# A nanobody against a SpoVG family protein

The target was a protein of the SpoVG family, possibly a single domain of it, and the binder was a 119-residue nanobody.

Target sequence: MSIECIKFQSVNKGTFIGYADFYIPKTGLEIYGCQLFQKDGKRWINMPAREYAGEQGEKKYAPHLRYRDPAHKELFNEYALKAIDKKCAELASQSATKPPMEEVPF

Starting nanobody: QVQLVESGGGLVQAGGSLRLSCAASGSMSGIYVMGWYRQAPGKQRELVAAISTGGSTFYADSVKGRFTISRDNAKNTVYLQMNSLKPGDTAVYYCNLFLLRNNKPLNYWGQGTQVTVSS

This is the structural model for those sequences.
Amino acid sequence: MSIECIKFQSVNKGTFIGYADFYIPKTGLEIYGCQLFQKDGKRWINMPAREYAGEQGEKKYAPHLRYRDPAHKELFNEYALKAIDKKCAELASQSATKPPMEEVPF
Amino acid sequence: QVQLVESGGGLVQAGGSLRLSCAASGSMSGIYVMGWYRQAPGKQRELVAAISTGGSTFYADSVKGRFTISRDNAKNTVYLQMNSLKPGDTAVYYCNLFLLRNNKPLNYWGQGTQVTVSS
């Protein structure tokens, strides 16, 4: 299973680390607005979701996408996390190799 | 703020080995990448190896199979094991920490440690 991270957007609010967009070549599917969380050394990905109010006014979330089989969800999380790592390493390399006195172009 | 302290450089014969260390002090939360860059006289600084938050590793083609990057999370320290060293590996080696905070890249650099490989 191959997954590419198209874009990563950092947030860093508590356990919520940021948003990630993915491309899954095998299906041709692009998924926008997945959420990366981290707590106690563990990381996981949530599918994009819509917010709605519960009966007591509390915030609730309904995902737009889900895997029917939990084993497939686990596999997606594994490969998606690796894709985020690769994307961040690419950003780091681009940032670190820029000339010190030039911010333009790119 | 974060500070990086490199150690482990020196003079070594071709075919020999060295192990570089880079200890990070300060707070590192969220997404970060640590790595090693090197710069030989008259050349541009180039990536040698990097390790991401999740432990994924990345290497320049010129060092693959000879160098290994690793990390000790408890000590916030990365290591570069350099084997089968060649005179062309002679350079100042810099530790780098990349942080991505609110989509803004932040880079921290160590002072550099000299590696000299004699033939």

The site combined a helical stretch of the target, from Lys82 to Ala96, with strand residues including Phe8, Ser10, Ile17 and Arg43, and the loop residue Asn12. Numbering is sequential along each chain, with no antibody scheme applied.

All structures and binding changes here came from computational prediction, and none was measured. Each candidate carried several substitutions and was compared with the parent, meaning the best design up to that point.

## The strands and the helix face

The first candidate combined Ser56Thr in CDR2 with Leu100Val and Asn103Ile in CDR3. Ser56 had hydrogen-bonded to target Asp85, Leu100 had rested on target Phe8 and Ser10, and Asn103 had hydrogen-bonded to that same serine. Predicted affinity was compromised. Thr56 kept its bond and Val100 traded target Ser10 for Cys88, but Ile103 found no steady partner. Losing its hold on the strand was a plausible cost.

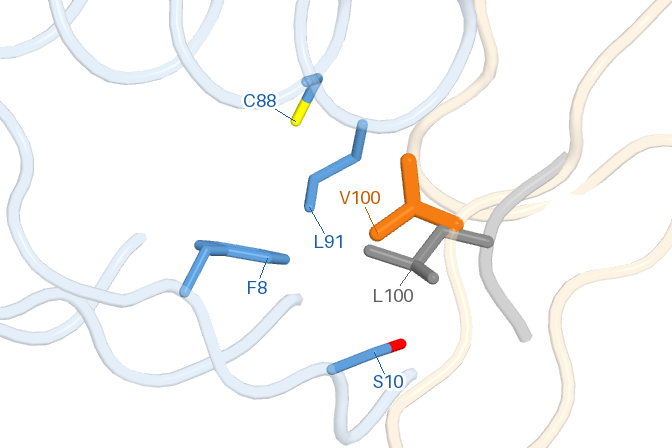
Leu100Val beside target Phe8, Ser10, Cys88 and Leu91, with the old side chain gray, the new one orange and target residues blue. These views use one predicted model apiece and draw its polar contacts as dashes; only those that persist from model to model count as bonds in the text.

Gly30Lys and Ile31His came next, both in CDR1. Gly30 had grazed target Asn12, while Ile31 had lain against target Phe8, Ile17 and Cys88. Against the parent, predicted binding was judged worse. Lys30 bonded to the backbone of target Gly14 and His31 kept all three neighbors, but binder Asn103 lost a backbone hydrogen bond. A polar imidazole may have suited this greasy patch less than isoleucine did.

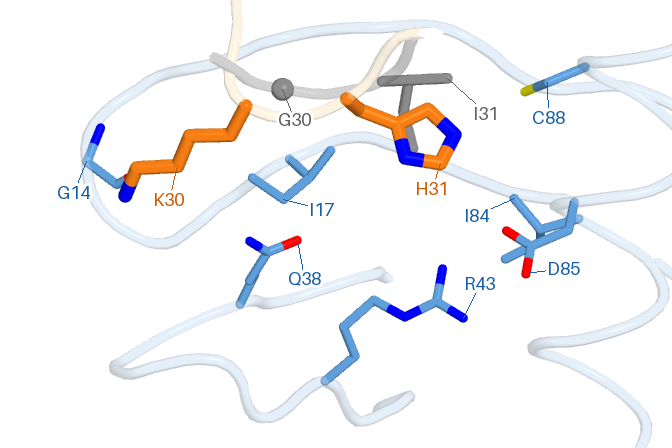
Ile31His and Gly30Lys, with target Gly14, Ile17, Ile84 and Cys88.

Val33Leu in CDR1 was tried with Thr53Ile and Ser56Glu in CDR2. Val33 had contacted target Cys88 and Ala92, Thr53 had brushed target Gln38, and Ser56 had bonded to target Asp85. Given these substitutions, the model expected improved binding, and the candidate became the parent. Leu33 settled on target Ala89, Ile53 lay against target Arg43, and Glu56 only skimmed target Lys82. The backbone of binder Gly54 now bonded to target Asp85. Larger aliphatic side chains probably filled the interface better, since alanine and the stem of arginine both offer nonpolar surface, although no substitution was tested alone.

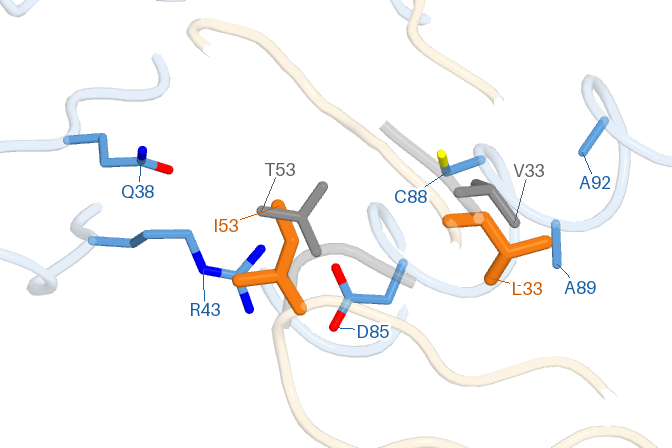
Val33Leu and Thr53Ile, with target Gln38, Arg43, Cys88, Ala89 and Ala92.

## CDR3 and the flanking loops

Asn102Val and Pro105Val both altered CDR3. The backbone of Asn102 had bonded to target Ser10, and Pro105 had lightly touched target Ser95. Predicted affinity fell. Val102 leaned on target Ser10 and Val11, and Val105 stayed peripheral, but binder Asn103 lost two hydrogen bonds to the strand. The added nonpolar contact apparently did not repay the disturbed pairing.

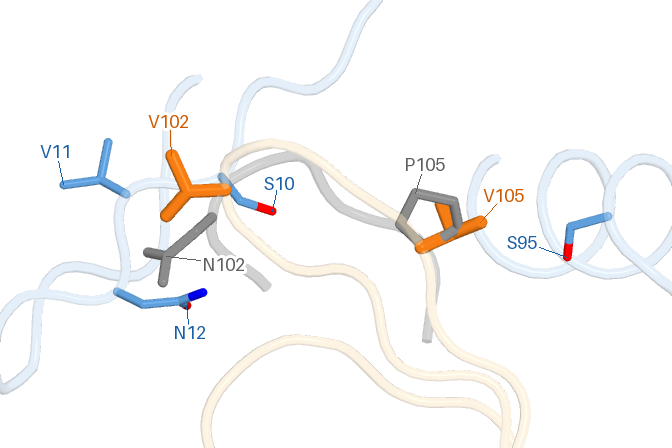
Asn102Val and Pro105Val, with target Ser10, Val11, Asn12 and Ser95.

Tyr32Met in CDR1 was paired with Phe98Tyr in CDR3. Tyr32 had only grazed target Cys88, whereas Phe98 had covered target Cys88, Leu91, Ala92 and Ser95. Modelled binding was judged far worse than the parent's. The nanobody shifted, Met32 took over target Phe8 and Cys88 from binder Ile31, and Tyr98 kept only target Leu91 and Ala92. Either a hydroxyl on this largely nonpolar helix face or the intruding methionine could have been responsible.

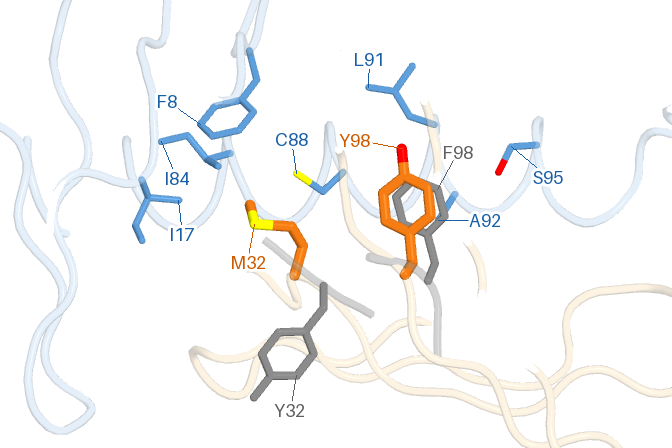
Phe98Tyr and Tyr32Met, with target Phe8, Cys88, Leu91, Ala92 and Ser95.

Gly54Asn and Asn103Tyr changed two hydrogen-bonding positions. Gly54 had held target Asp85 through its backbone, and Asn103 had made several bonds to target Ser10. The model expected greatly diminished binding. It could not place the nanobody reliably, so there were no new contacts to read. A side chain at 54 might have distorted the CDR2 turn, or tyrosine might have crowded the strand.

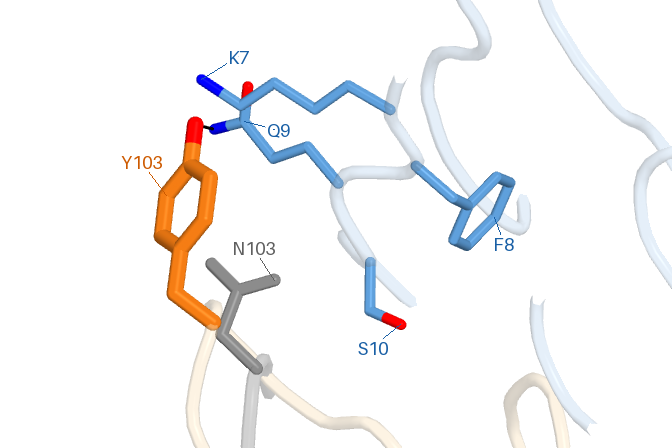
Asn103Tyr, with target Lys7, Phe8, Gln9 and Ser10.

Phe58Tyr in CDR2 came with Pro105Tyr. Phe58 had rested on target Ala89, and Pro105 had sat at the fringe of target Ser95. Predicted affinity was compromised. Tyr58 kept its contact and Tyr105 reached target Leu91, while binder Leu100 slipped off target Ser10. These small changes did not clearly explain the decline.

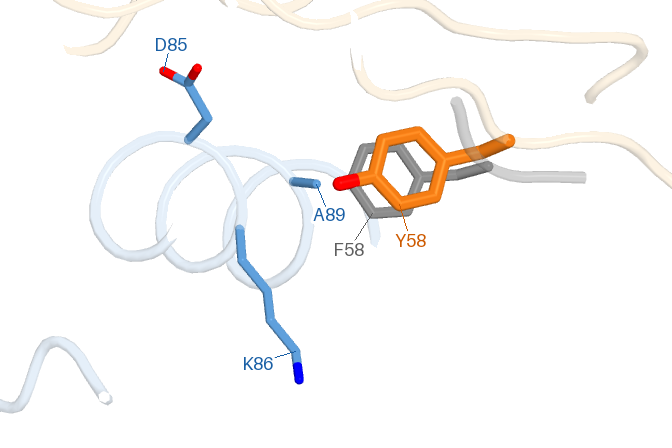
Phe58Tyr, with target Asp85, Lys86 and Ala89.

Another candidate joined Ser29Gln in CDR1 to Phe98Ser and Arg101Leu. Ser29 had skimmed target Asn12 and Ile17, Arg101 had skimmed target Ser10 and Asn12, and Phe98 had spanned the helix face. Its predicted binding was much worse than the parent's. Gln29 bonded to the backbone of target Gly14 and Leu101 remained marginal, but Ser98 hardly reached the helix and the binder shifted. Removing the ring probably left a gap that a new peripheral bond could not offset.

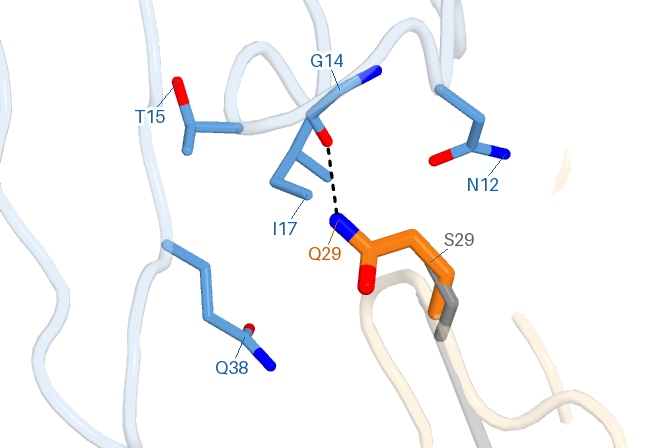
Ser29Gln, with target Asn12, Gly14, Thr15 and Ile17.

Ile53Leu and Phe98Leu replaced the residues lying against target Arg43 and the target's Cys88 to Ser95 stretch, respectively. Given this pair, the model expected far weaker binding and found no dependable pose. Both replacements were hydrophobic, which suggested that shape mattered as well: leucine lacks both the flat face of phenylalanine and the beta branch of isoleucine.

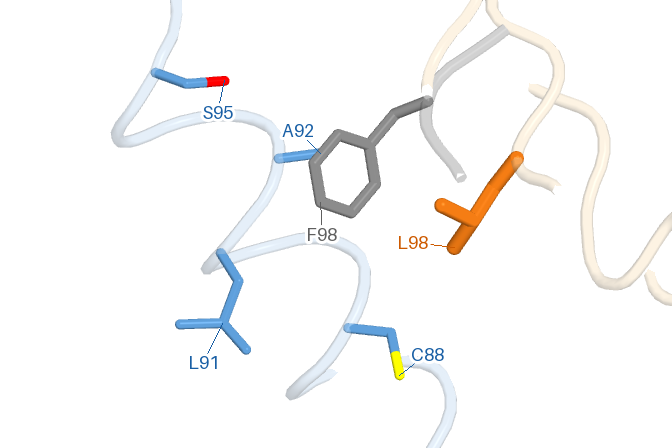
Phe98Leu, with target Cys88, Leu91, Ala92 and Ser95.

## CDR1 and the strand edge

Met28Phe and Tyr32Asn lay at the margin of the interface. Met28 had no steady target contact, and Tyr32 had just brushed target Cys88. Predicted affinity improved, and this candidate became the parent. Neither new side chain gained a contact. Elsewhere, binder Glu56 met target Asp85, binder Phe58 met target Lys86, and the backbone of binder Leu100 bonded to target Asn12, while binder Asn102 lost its bond. The benefit may have been indirect, perhaps through the way CDR1 sat.

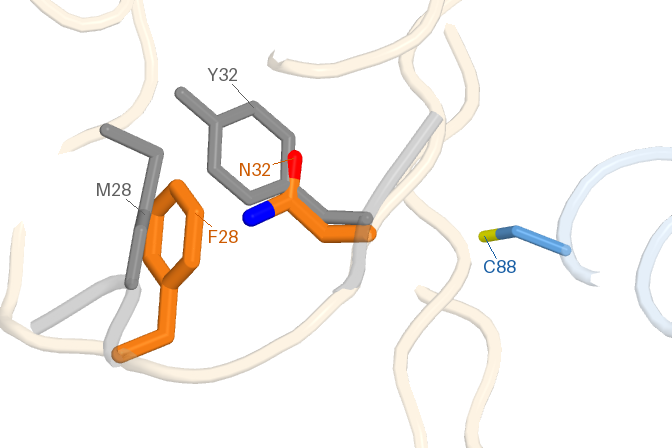
Tyr32Asn and Met28Phe, with target Cys88.

Gly30Lys, Asn32Tyr and Asn102Trp enlarged three residues that had touched the target only lightly: Gly30 at target Asn12 and Ile17, Asn32 at target Cys88, and Asn102 at target Ser10. Against the new parent, predicted binding was judged far worse. Lys30 moved onto target Asn12 and Ile17, while Trp102 added little. Tyr32 occupied target Phe8, Ile17 and Cys88 as the pose shifted, and binder Ile31 and Gly54 lost their contacts there and at target Asp85, respectively. Earlier parents had accommodated Tyr32, so the combined bulk was a likelier cause than tyrosine alone.

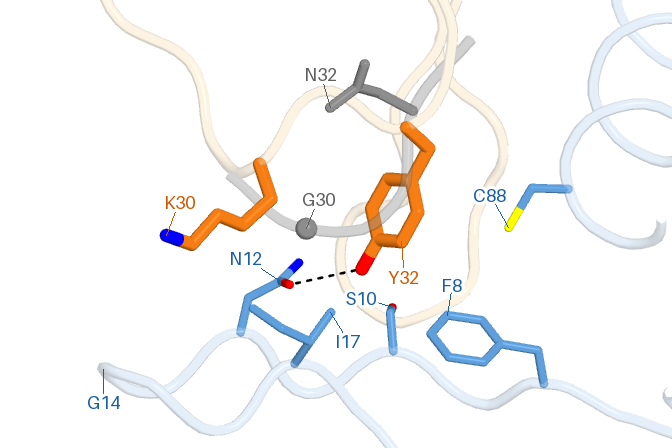
Asn32Tyr and Gly30Lys, with target Phe8, Asn12, Ile17 and Cys88.

Phe28Ile, Asn103Gly and Pro105Glu followed. Phe28 had no steady partner, Asn103 had bonded to target Ser10 through backbone and side chain, and Pro105 had rested on target Ser95. The model expected essentially unaltered binding, and the parent was retained. Ile28 stayed clear of the target and Glu105 made only glancing contact. Gly103 preserved the backbone pairing with target Ser10, suggesting that this mattered more than the asparagine side chain.

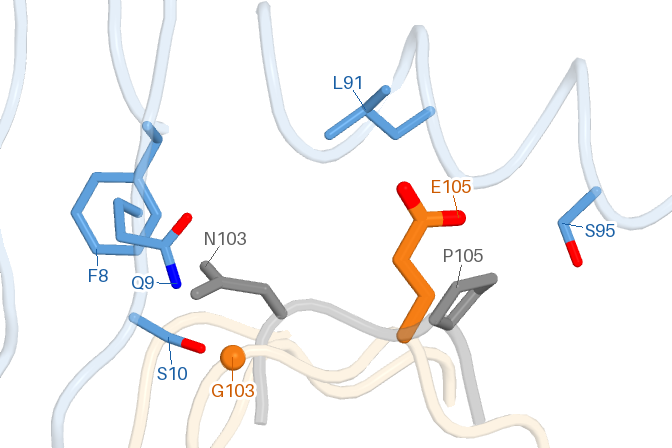
Asn103Gly and Pro105Glu, with target Gln9, Ser10, Leu91 and Ser95.

Asn103Gly then reappeared with Leu33Val. Leu33 had covered target Ala89 and Ala92, and Asn103 had held target Ser10. Predicted affinity was severely compromised. Gly103 kept a backbone bond and Val33 added target Cys88, but binder Ile53, Phe98 and Pro105 each lost a contact. Since Gly103 had been tolerated in other company, suspicion fell on valine, whose shorter reach may have changed how the binder sat on the helix.

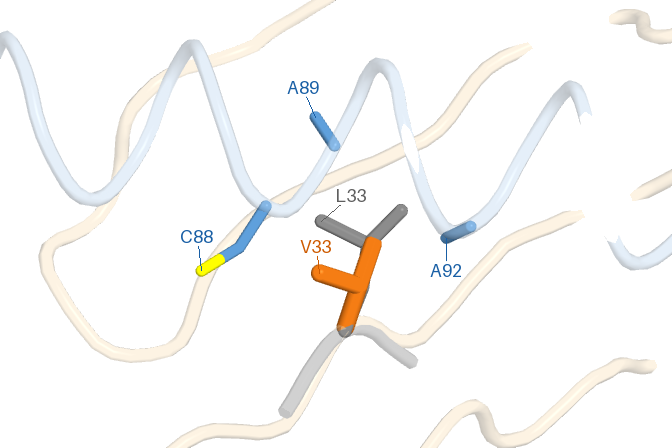
Leu33Val, with target Cys88, Ala89 and Ala92.

## CDR2 around target Asp85

Ser52Thr and Gly54Ile changed two residues that had both hydrogen-bonded to target Asp85. Modelled binding was judged far worse than the parent's, and no reliable complex emerged. As with Gly54Asn, a side chain at 54 may have disrupted the turn around the carboxylate, although threonine's extra methyl group could also have interfered.

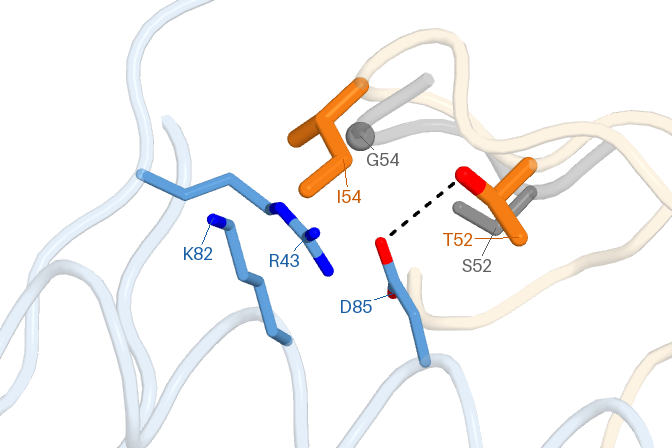
Gly54Ile and Ser52Thr, with target Arg43, Lys82 and Asp85.

Glu56Ile was combined with Lys104Ile in CDR3. Glu56 had lain against target Lys82 and Asp85, and Lys104 had no lasting contact. Expected binding was about the same, so the parent stayed. Ile56 kept both neighbors and added target Lys86, while Ile104 remained unengaged. Neither charge appeared essential.

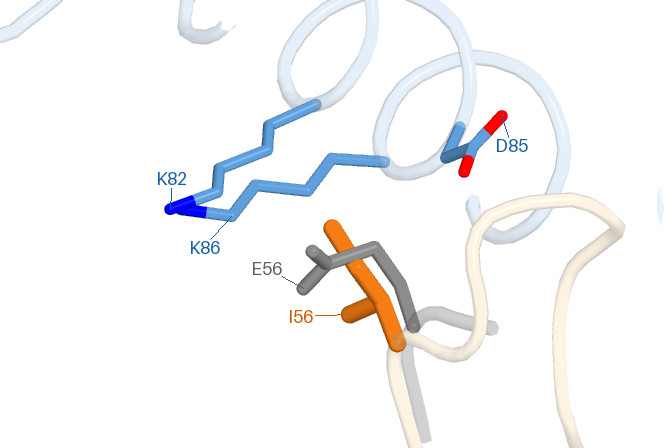
Glu56Ile, with target Lys82, Asp85 and Lys86.

## The helix around target Ser95

Phe98Ile and Asn107Ser altered both sides of CDR3. Phe98 had covered target Cys88, Leu91 and Ala92, and Asn107 had hydrogen-bonded to target Ser95. Predicted affinity dropped sharply, with no trustworthy pose. Isoleucine probably could not replace the broad ring, and serine may have been too short to keep the bond.

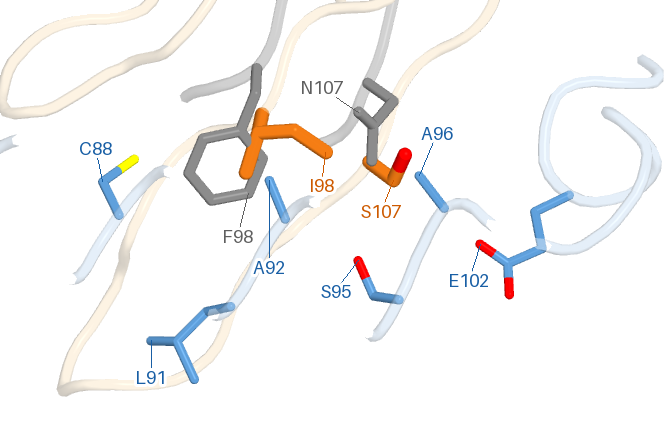
Phe98Ile and Asn107Ser, with target Cys88, Leu91, Ala92 and Ser95.

Asn32Arg and Asn107Arg replaced one asparagine near target Cys88 and another bonded to target Ser95. Compared with the parent, predicted binding was far worse. The nanobody adopted a different pose, with Arg32 forming salt bridges to target Glu74 and Glu78, and Arg107 to target Asp69. The long, charged side chains seemingly fitted the original site poorly, and the new ion pairs did not compensate.

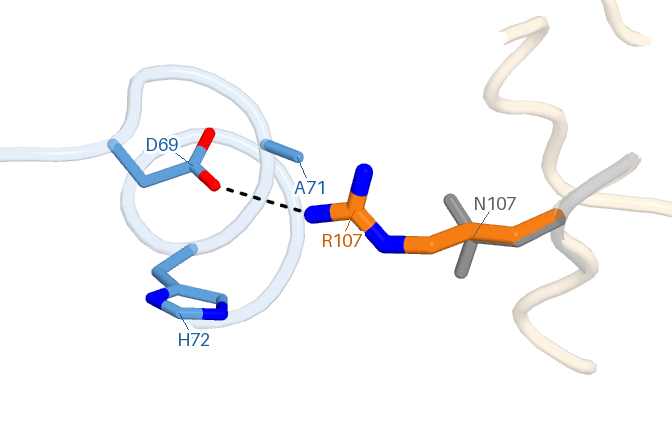
Asn107Arg, with the parent superimposed on the candidate and target Asp69, Ala71 and His72 drawn.

Leu33Pro, Phe98Val and Asn107Asp changed three helix contacts. Leu33 had met target Ala89 and Ala92, Phe98 target Cys88, Leu91 and Ala92, and Asn107 target Ser95. The model expected greatly diminished binding and could not settle on a pose. Proline removes a backbone hydrogen-bond donor, valine offers less surface, and aspartate adds charge, so any of them could have contributed.

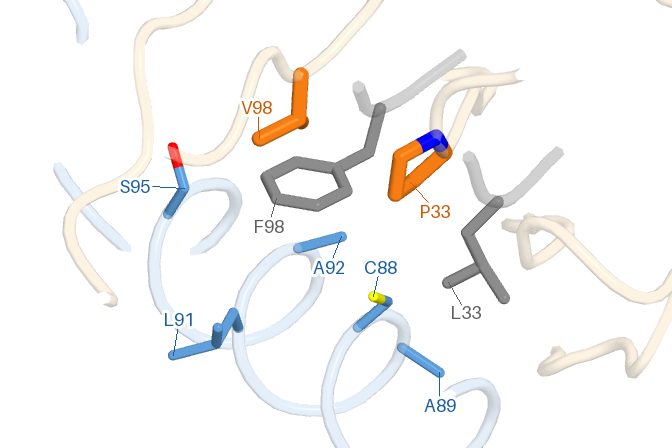
Phe98Val and Leu33Pro, with target Cys88, Ala89, Leu91 and Ala92.

## What the target wants

The best design carried Met28Phe, Tyr32Asn, Val33Leu, Thr53Ile and Ser56Glu. Its interface was modelled confidently, and its predicted binding was far better than that of the starting nanobody.

Final nanobody: QVQLVESGGGLVQAGGSLRLSCAASGSFSGINLMGWYRQAPGKQRELVAAISIGGETFYADSVKGRFTISRDNAKNTVYLQMNSLKPGDTAVYYCNLFLLRNNKPLNYWGQGTQVTVSS

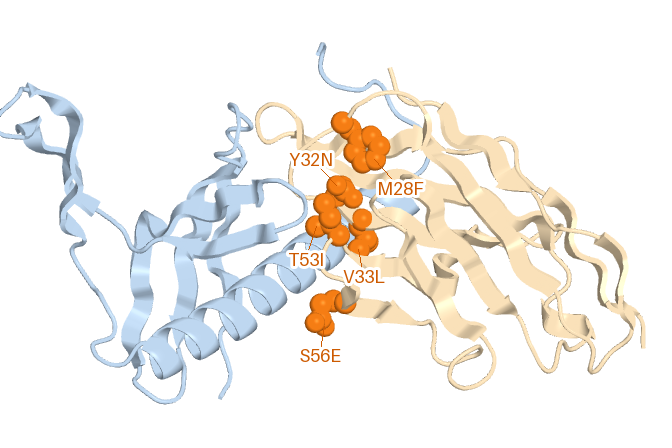
The whole final complex, with the target pale blue, the binder pale orange and side chains that differ from the start as orange spheres.

The predictions favored nonpolar cover for the target's helix and adjoining strands. Binder Phe98 lay over target Cys88, Leu91 and Ala92, and every candidate replacing it fared far worse, though always with other substitutions present. Binder Leu33 and Phe58 extended that cover around target Ala89, binder Ile31 and Leu100 met target Phe8, and binder Ile53 lay along target Arg43.

They also favored compact hydrogen-bonding partners: binder Ser52 and Gly54 for target Asp85, the backbone at binder position 103 for target Ser10, and binder Asn107 for target Ser95. Binder positions 28, 56 and 104 appeared permissive. The changes to avoid, on these predictions, were losing phenylalanine at 98, shortening Leu33, adding a side chain at 54, crowding positions 30 and 32, and placing bulky hydrophobic residues at 102 or 103, where CDR3 paired with the target's strand.